Substitution by Substitution: A Nanobody Against a DUF4160 Domain Protein

The target is a DUF4160 domain-containing protein from Hyphomicrobiales.

Target sequence: MHYIHHASAGHSRMPRIATLRSGAAIYVYADDHAPPHFHVRGARSNAQIRIEDLQVMRGFVLKADLVEAIEFAVANSDLLDTKWREFNERD

Starting binder, a nanobody, with residues counted sequentially along the chain: EVQLVESGGGLVQPGGSLRLSCVGSGRSIGDYLMGWYRQAPGQEPEFLARIYTSGSTRYADSVKGRFTISRDLAKSTVYLQMDYLKPEDTAVYYCNAFLVSTLETAWGQGTQVTVSS

A model of the two together, with the target as the first chain:
Amino acid sequence: MHYIHHASAGHSRMPRIATLRSGAAIYVYADDHAPPHFHVRGARSNAQIRIEDLQVMRGFVLKADLVEAIEFAVANSDLLDTKWREFNERD
Amino acid sequence: EVQLVESGGGLVQPGGSLRLSCVGSGRSIGDYLMGWYRQAPGQEPEFLARIYTSGSTRYADSVKGRFTISRDLAKSTVYLQMDYLKPEDTAVYYCNAFLVSTLETAWGQGTQVTVSS
Repeated sequence: MHYIHHASAGHSRMPRIATLRSGAAIYVYADDHAPPHFHVRGARSNAQIRIEDLQVMRGFVLKADLVEAIEFAVANSDLLDTKWREFNERD
Repeated sequence: EVQLVESGGGLVQPGGSLRLSCVGSGRSIGDYLMGWYRQAPGQEPEFLARIYTSGSTRYADSVKGRFTISRDLAKSTVYLQMDYLKPEDTAVYYCNAFLVSTLETAWGQGTQVTVSS
């Protein structure tokens, strides 16, 4: 559970942003640490990718999932920035 | 595989401007995400700017508003215009090419930029 201690109201803070053709999913978590990043999660993938430069910060990711996650990030960088700020940089 | 050669580095006074060039060969740079990084001695490389295949751009906060990435596909060249330079911008500057479909990465040899009064 990504956000277990906020289960009643916290699910809006950890939304799935997208599901990739490979079956993996993109998440932006609330109360996450800088630098801004998103998560790629799939059956055999669990990695953090920095939004700024698309580098894998932590974890492991299958090549197919990574390619699609980066393609998503390239096409949707404004969305990812907006979600990071919404969930992590509130007043 | 794409090969990259940077040029345009040198000595410049604080407040000055400099334009770096990165010429790609071997394959069209239009298929790559092109970017600029820099590295000062004893530090990890720092991302500066990227230009996507669409032509859209992204910048690190540390250089936003001062640096501009652009490209000329006909000349197979990516540029980094650097304005209002500061001593903290002193580093070796590297051009980077990234092909998302294969995760292939290429780096140039680097060009030294020194900002000193």

Everything below, structures and outcomes alike, was computed by a model; nothing here was measured in an assay.

The first candidate carried L103Y. L103 sits in the binder's CDR3, and in the starting design it packed against K63, L66 and V67 on a helix of the target. The binder with L103Y was predicted to bind the target far less avidly than the running best, so the starting design stayed in place. The model could not settle on a reliable placement for Y103. Tyrosine is bulkier than leucine and carries a polar hydroxyl, which probably suits this greasy spot poorly.

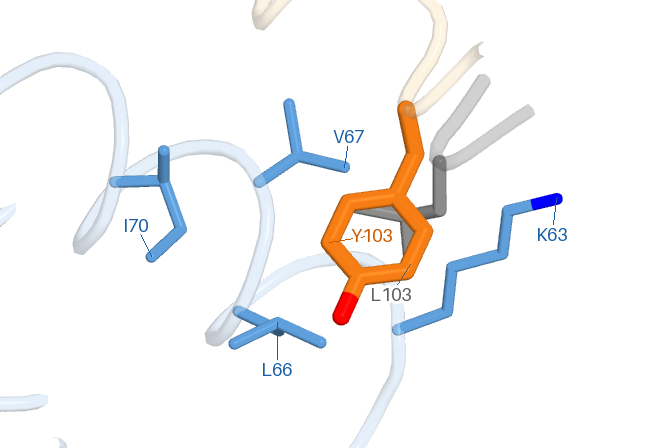
Close-up of L103Y, with the old side chain in gray, the new one in orange and the target's K63, L66, V67 and I70 in blue. Throughout, dashed lines are the polar contacts of just the one model drawn; only those that persist from model to model count as bonds in the text.

The second candidate combined R50K with L103F. R50, in CDR2, packed on the target's D53 and hydrogen-bonded to that residue's backbone, while L103 made the helix contacts already described. With both swapped in, the binder ended up a much weaker one by the model's reckoning, and the starting design was kept. Neither new residue was placed with confidence. Lysine keeps the positive charge and phenylalanine stays greasy, so the loss may come down to shape, but the pair cannot be untangled here.

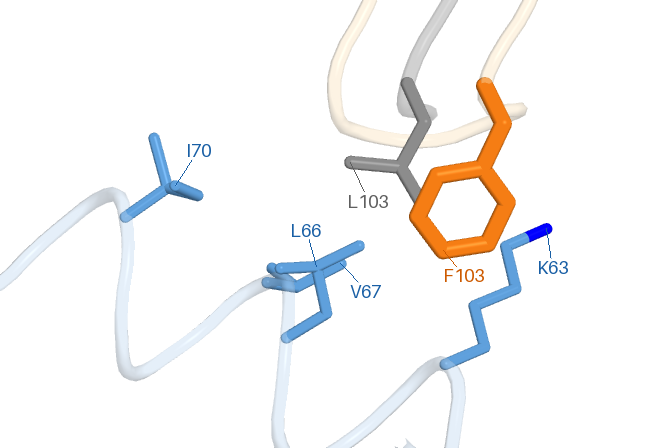
Close-up of L103F, with the target's K63, L66, V67 and I70.

Y52L came next. Y52, also in CDR2, packed on V74, a helix residue of the target. Per the model, binding after Y52L moved downward relative to the running best, a plain loss rather than a drastic one, and the substitution was dropped. No dependable position emerged for L52. Leucine can pack on valine in principle, so the contacts do not explain this result.

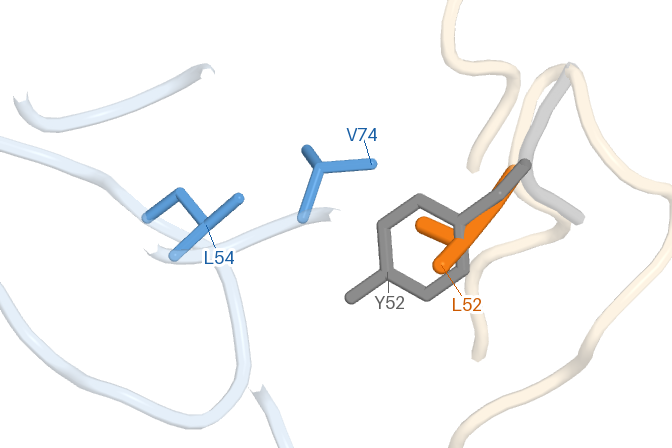
Close-up of Y52L, with the target's L54 and V74.

Then S101R was tried. S101 lies in CDR3, where it only grazed the target's V67. With S101R engineered in, the target was predicted to find the binder an essentially unchanged partner, and the starting design carried on. R101 did no more than graze V67 either. A residue at the margin of the interface probably has little say, even when its size and charge change this much.

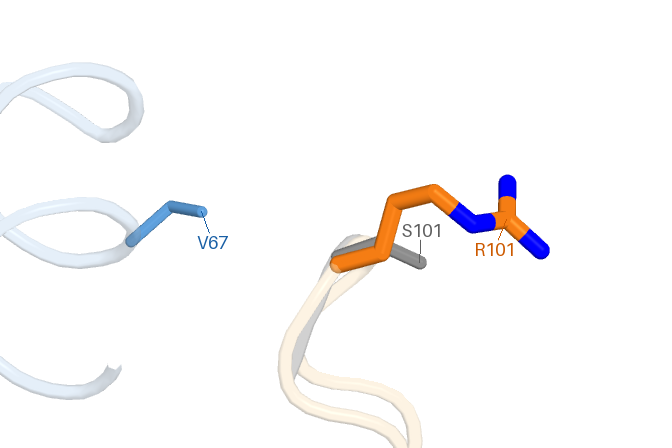
Close-up of S101R, with the target's V67.

Another candidate returned to position 52 with Y52S, replacing the tyrosine that packed on V74. For this variant, predicted affinity for the target rose plainly relative to the running best, and Y52S was carried forward. S52 itself made only slight contact with V74. The changes lay nearby: R50 now packed on the target's L54 instead of D53, and the binder's R58 gained a hydrogen bond to S77. The small serine may have left its arginine neighbors freer to settle, although small size alone cannot be the whole story, since leucine is also smaller than tyrosine and did not help.

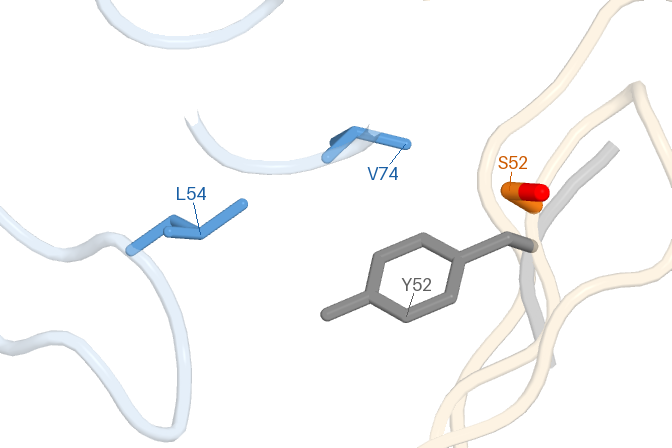
Close-up of Y52S, with the target's L54 and V74.

The following candidate paired Y59R with V100Y. Y59, in CDR2, lightly touched the target's E52; V100, in CDR3, packed on I70 and E71 of the helix. The binder with both substitutions was expected to bind the target less avidly than the running best, and neither was kept. R59 held no steady contact, despite a charge opposite to that of E52. Y100 still packed on I70 and E71, and the binder's Y37 gained a hydrogen bond to D53. The listed contacts do not account for the loss, and it cannot be pinned on either substitution.

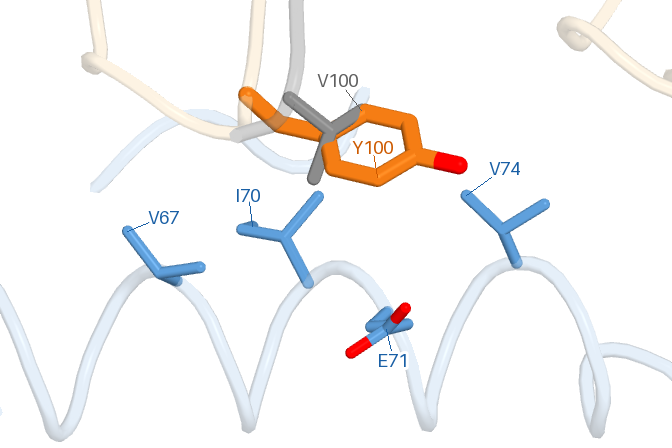
Close-up of V100Y, with the target's V67, I70, E71 and V74.

R50I tested the CDR2 arginine by itself. In the running best, R50 hydrogen-bonded to the backbone of the target's E52 and packed on L54. With isoleucine swapped in, the binder ended up far weaker in the model's estimate, and R50 stayed. The model found no trustworthy placement for I50. Isoleucine can offer neither the positive charge nor the hydrogen bonds of arginine, a likely handicap beside the acidic E52 and D53.

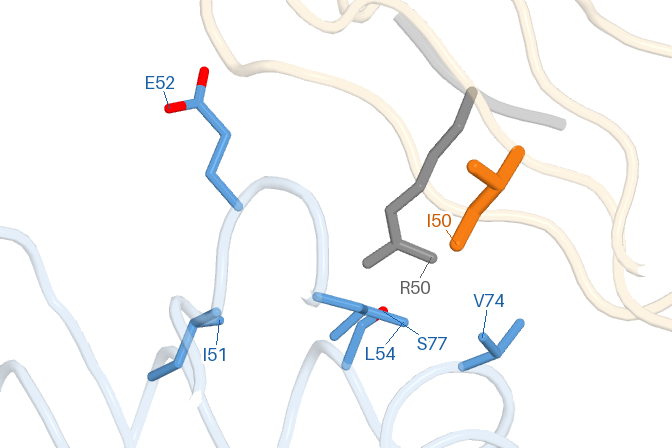
Close-up of R50I, with the target's I51, E52, L54, V74 and S77.

One candidate put the tyrosine back at position 52 and changed a CDR3 residue as well: S52Y with E104D. S52 grazed V74, and E104 had no steady contact with the target. Per the model, binding after these two substitutions moved downward relative to the running best, clearly but not drastically, so S52 and E104 remained. Y52 packed on V74 once more, and so did L33 from CDR1, but R58 lost its hydrogen bond to S77. D104 touched nothing steadily. Extra packing on V74 may simply not repay the lost hydrogen bond, though E104D could have played some part.

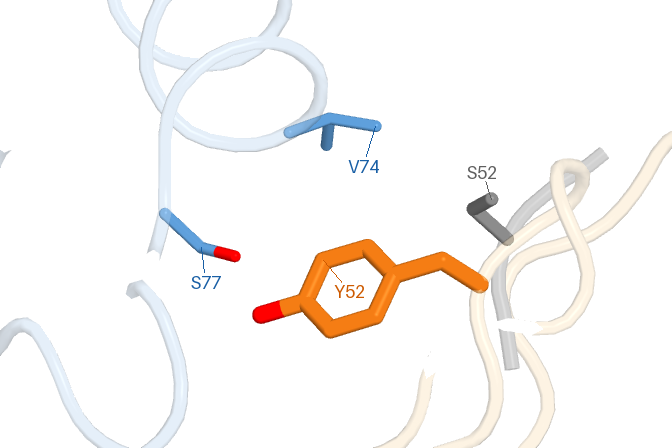
Close-up of S52Y, with the target's V74 and S77.

With T105E, the change fell on a CDR3 residue that had no steady contact with the target. If T105E were engineered into this binder, the model expected the target to find it a more or less unchanged partner. The substitution was not adopted. E105 made no steady contact either, so its added negative charge probably had little nearby to act on.

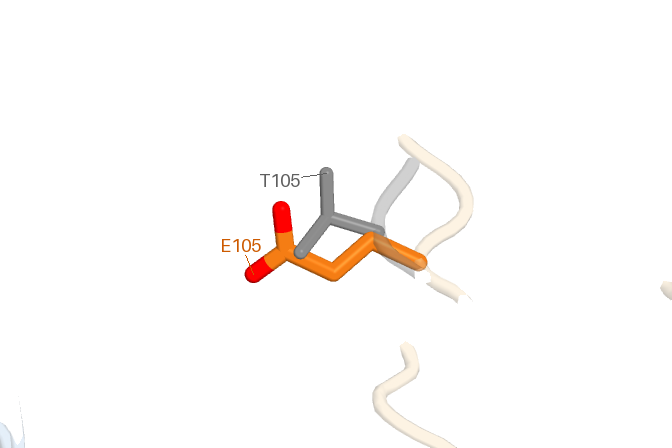
Close-up of T105E; no target residue is close enough to be drawn.

L103Q brought a polar side chain to the CDR3 position that packed on K63, L66 and V67. For this variant, predicted affinity for the target fell plainly relative to the running best, and L103 was retained. Q103 packed on L66 alone, and F98, elsewhere in CDR3, let go of I70. There were gains too: L33 packed on L54, and Y37 both packed on D53 and hydrogen-bonded to it. They evidently did not compensate, perhaps because polar glutamine is a poor match for a greasy stretch of helix.

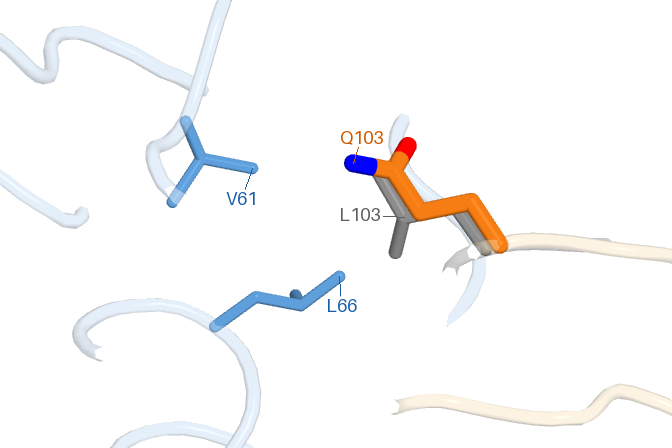
Close-up of L103Q, with the old binder laid onto the new pose and the target's V61 and L66 drawn.

L103E placed a negative charge at the same spot, in place of the leucine touching K63, L66 and V67. The binder with L103E was predicted to bind the target far less avidly than the running best, and the substitution was discarded. E103 had no reliable position in the model. The positively charged K63 might seem a natural partner, but burying a charge against L66 and V67 is likely to be costly.

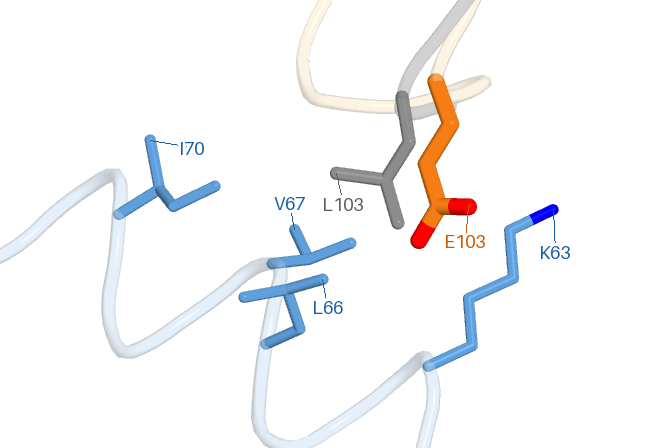
Close-up of L103E, with the variant laid onto the earlier design's pose and the target's K63, L66, V67 and I70 drawn.

T105Q revisited the CDR3 threonine that lacked steady contact with the target. With glutamine swapped in, the binder ended up a stronger one by prediction, a plain improvement, and T105Q joined Y52S in the running best. Q105 just reached the target's Q55. Such a light touch between two polar side chains is hardly enough to explain the gain, so the cause remains open.

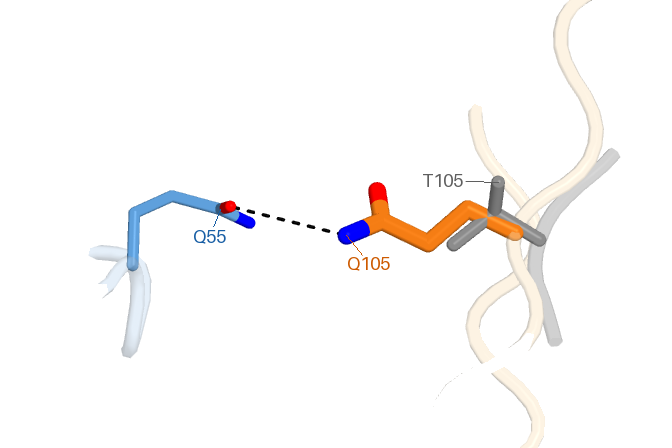
Close-up of T105Q, with the target's Q55.

L103I exchanged one greasy residue for another at the position facing K63, L66 and V67. Per the model, binding after L103I moved neither up nor down to any real degree relative to the running best, and L103 was left as it was. I103 packed on the same three residues. Y37 gained a hydrogen bond to D53, and the backbone of the binder's T102 gained one to K63, without a visible benefit. Leucine and isoleucine are alike in size and greasiness, which probably explains the tie.

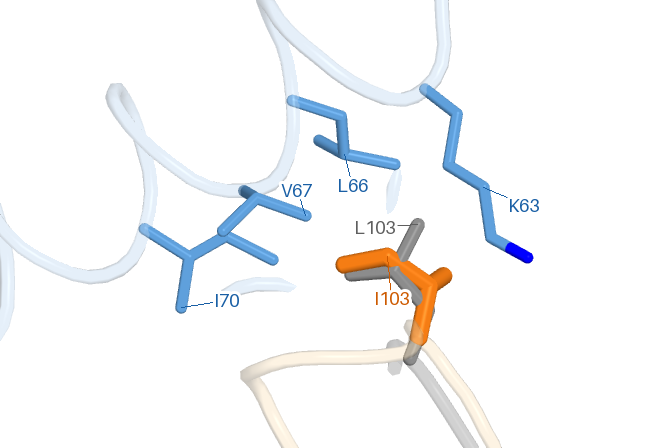
Close-up of L103I, with the target's K63, L66, V67 and I70.

A further candidate joined R58Y in CDR2 to T102I in CDR3. R58 packed on I51 and E52, hydrogen-bonded to S77 and formed a salt bridge with D81; T102 merely brushed K63. With both engineered in, the target was predicted to find the binder a much tighter partner, and both were carried forward. Y58 packed on E52, S77 and D81 and hydrogen-bonded to D81, while I102 still only brushed K63. L33 now packed on V74, and R50 picked up a hydrogen bond to S77. Tyrosine may do well here because it offers an aromatic surface while keeping a polar link to D81, but the two substitutions were never separated.

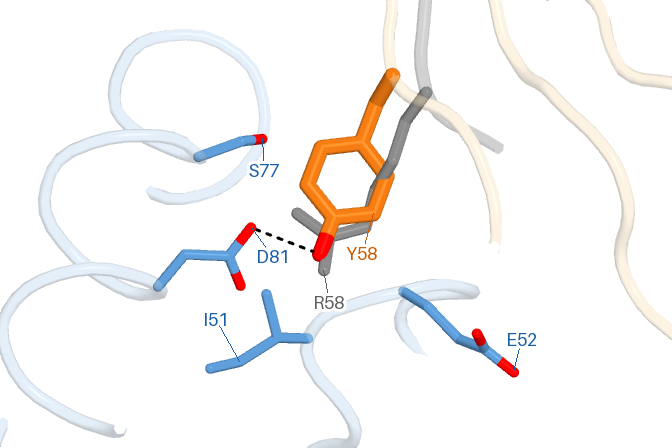
Close-up of R58Y, with the target's I51, E52, S77 and D81.

R50N shortened the CDR2 arginine, which by now hydrogen-bonded to the backbone of I51 and E52 and to S77, and packed on L54. For this variant, predicted affinity for the target fell a long way relative to the running best, and R50 was kept. N50 could not be placed with confidence. Asparagine is polar but shorter and uncharged, so it probably cannot cover the same set of partners.

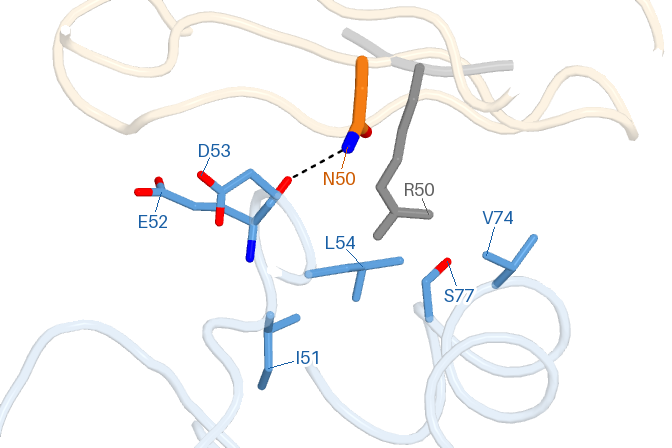
Close-up of R50N, with the target's I51, E52, D53, L54, V74 and S77.

F98Y altered the CDR3 phenylalanine that packed on the target's I70. The binder with F98Y was expected to bind the target about as avidly as the running best, and F98 stayed. Y98 packed on I70 just as before. The aromatic ring was preserved, and the added hydroxyl seems to have made little difference.

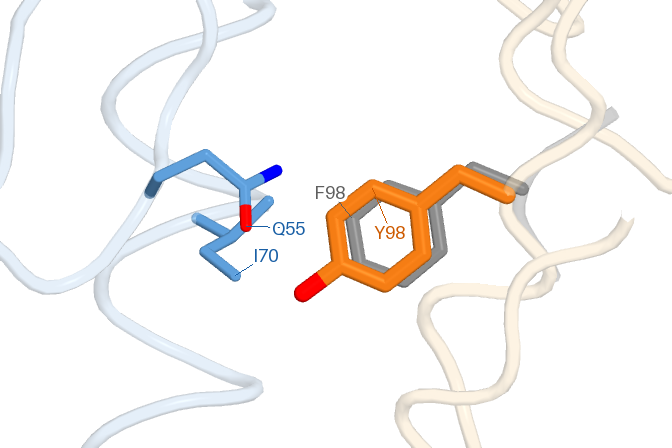
Close-up of F98Y, with the target's Q55 and I70.

F98V removed the ring from that position, where the phenylalanine packed on I70. With valine swapped in, the binder ended up weaker in the model's view, a plain loss, and F98 was kept. V98 made no steady contact, and L103 stopped packing on K63. A60 packed on E52 and the backbone of I102 hydrogen-bonded to K63, but neither gain rescued the candidate. Valine is probably too small to fill the place of the ring.

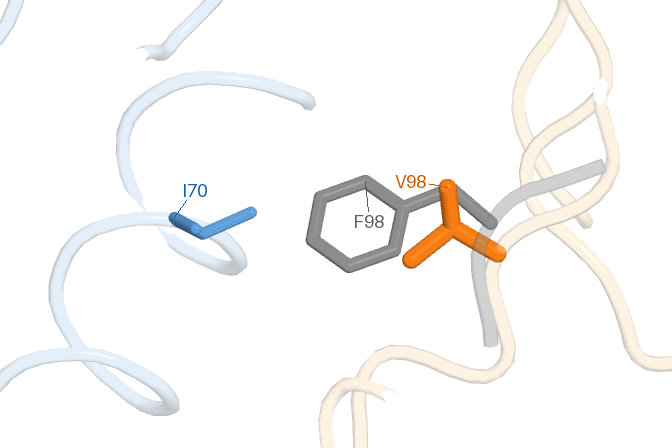
Close-up of F98V, with the target's I70.

The overall best was therefore the design carrying Y52S, R58Y, T102I and T105Q, predicted to bind far more strongly than the starting binder: EVQLVESGGGLVQPGGSLRLSCVGSGRSIGDYLMGWYRQAPGQEPEFLARISTSGSTYYADSVKGRFTISRDLAKSTVYLQMDYLKPEDTAVYYCNAFLVSILEQAWGQGTQVTVSS

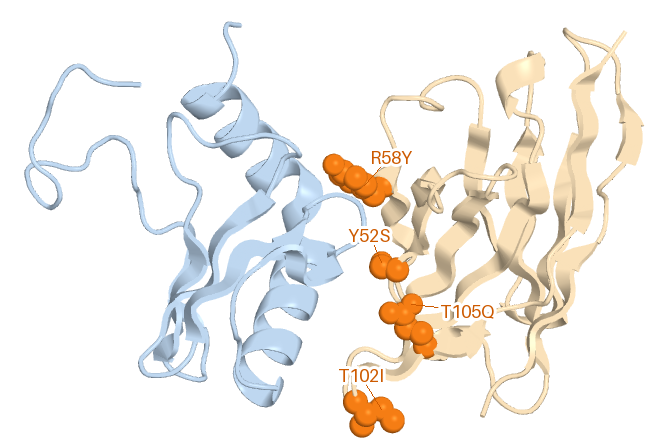
The whole final complex, with the target in pale blue, the binder in pale orange and the side chains that differ from the start shown as orange spheres.

What do the predictions favor against this target? Along the helix, K63, L66 and V67 want a greasy, unringed side chain at binder position 103. Leucine and isoleucine served equally well there, glutamine was worse, and tyrosine and glutamate were far worse; phenylalanine also did badly, though only alongside R50K. Farther along, I70 favors an aromatic ring at position 98, either phenylalanine or tyrosine, over the smaller valine.

Around I51, E52, L54 and S77, position 50 favors arginine, with its length, charge and hydrogen bonds. Isoleucine and asparagine were both heavily penalized, and lysine offered no encouragement in its one paired trial. At position 58, tyrosine looks like a good answer to E52, S77 and D81, with the caveat that T102I arrived with it.

Position 52 favors serine over tyrosine or leucine, so more contact with V74 is not automatically better. At position 105, glutamine was preferred to threonine or glutamate for reasons the contacts leave unclear, and position 101 seems tolerant. V100 packs on I70, but its only test was paired with Y59R. L33 and F47, which touch V74 and the E52–D53 loop, were never varied, so keeping them is the cautious choice. Above all, the predictions advise against placing charge or extra polarity at 103, or giving up the arginine at 50.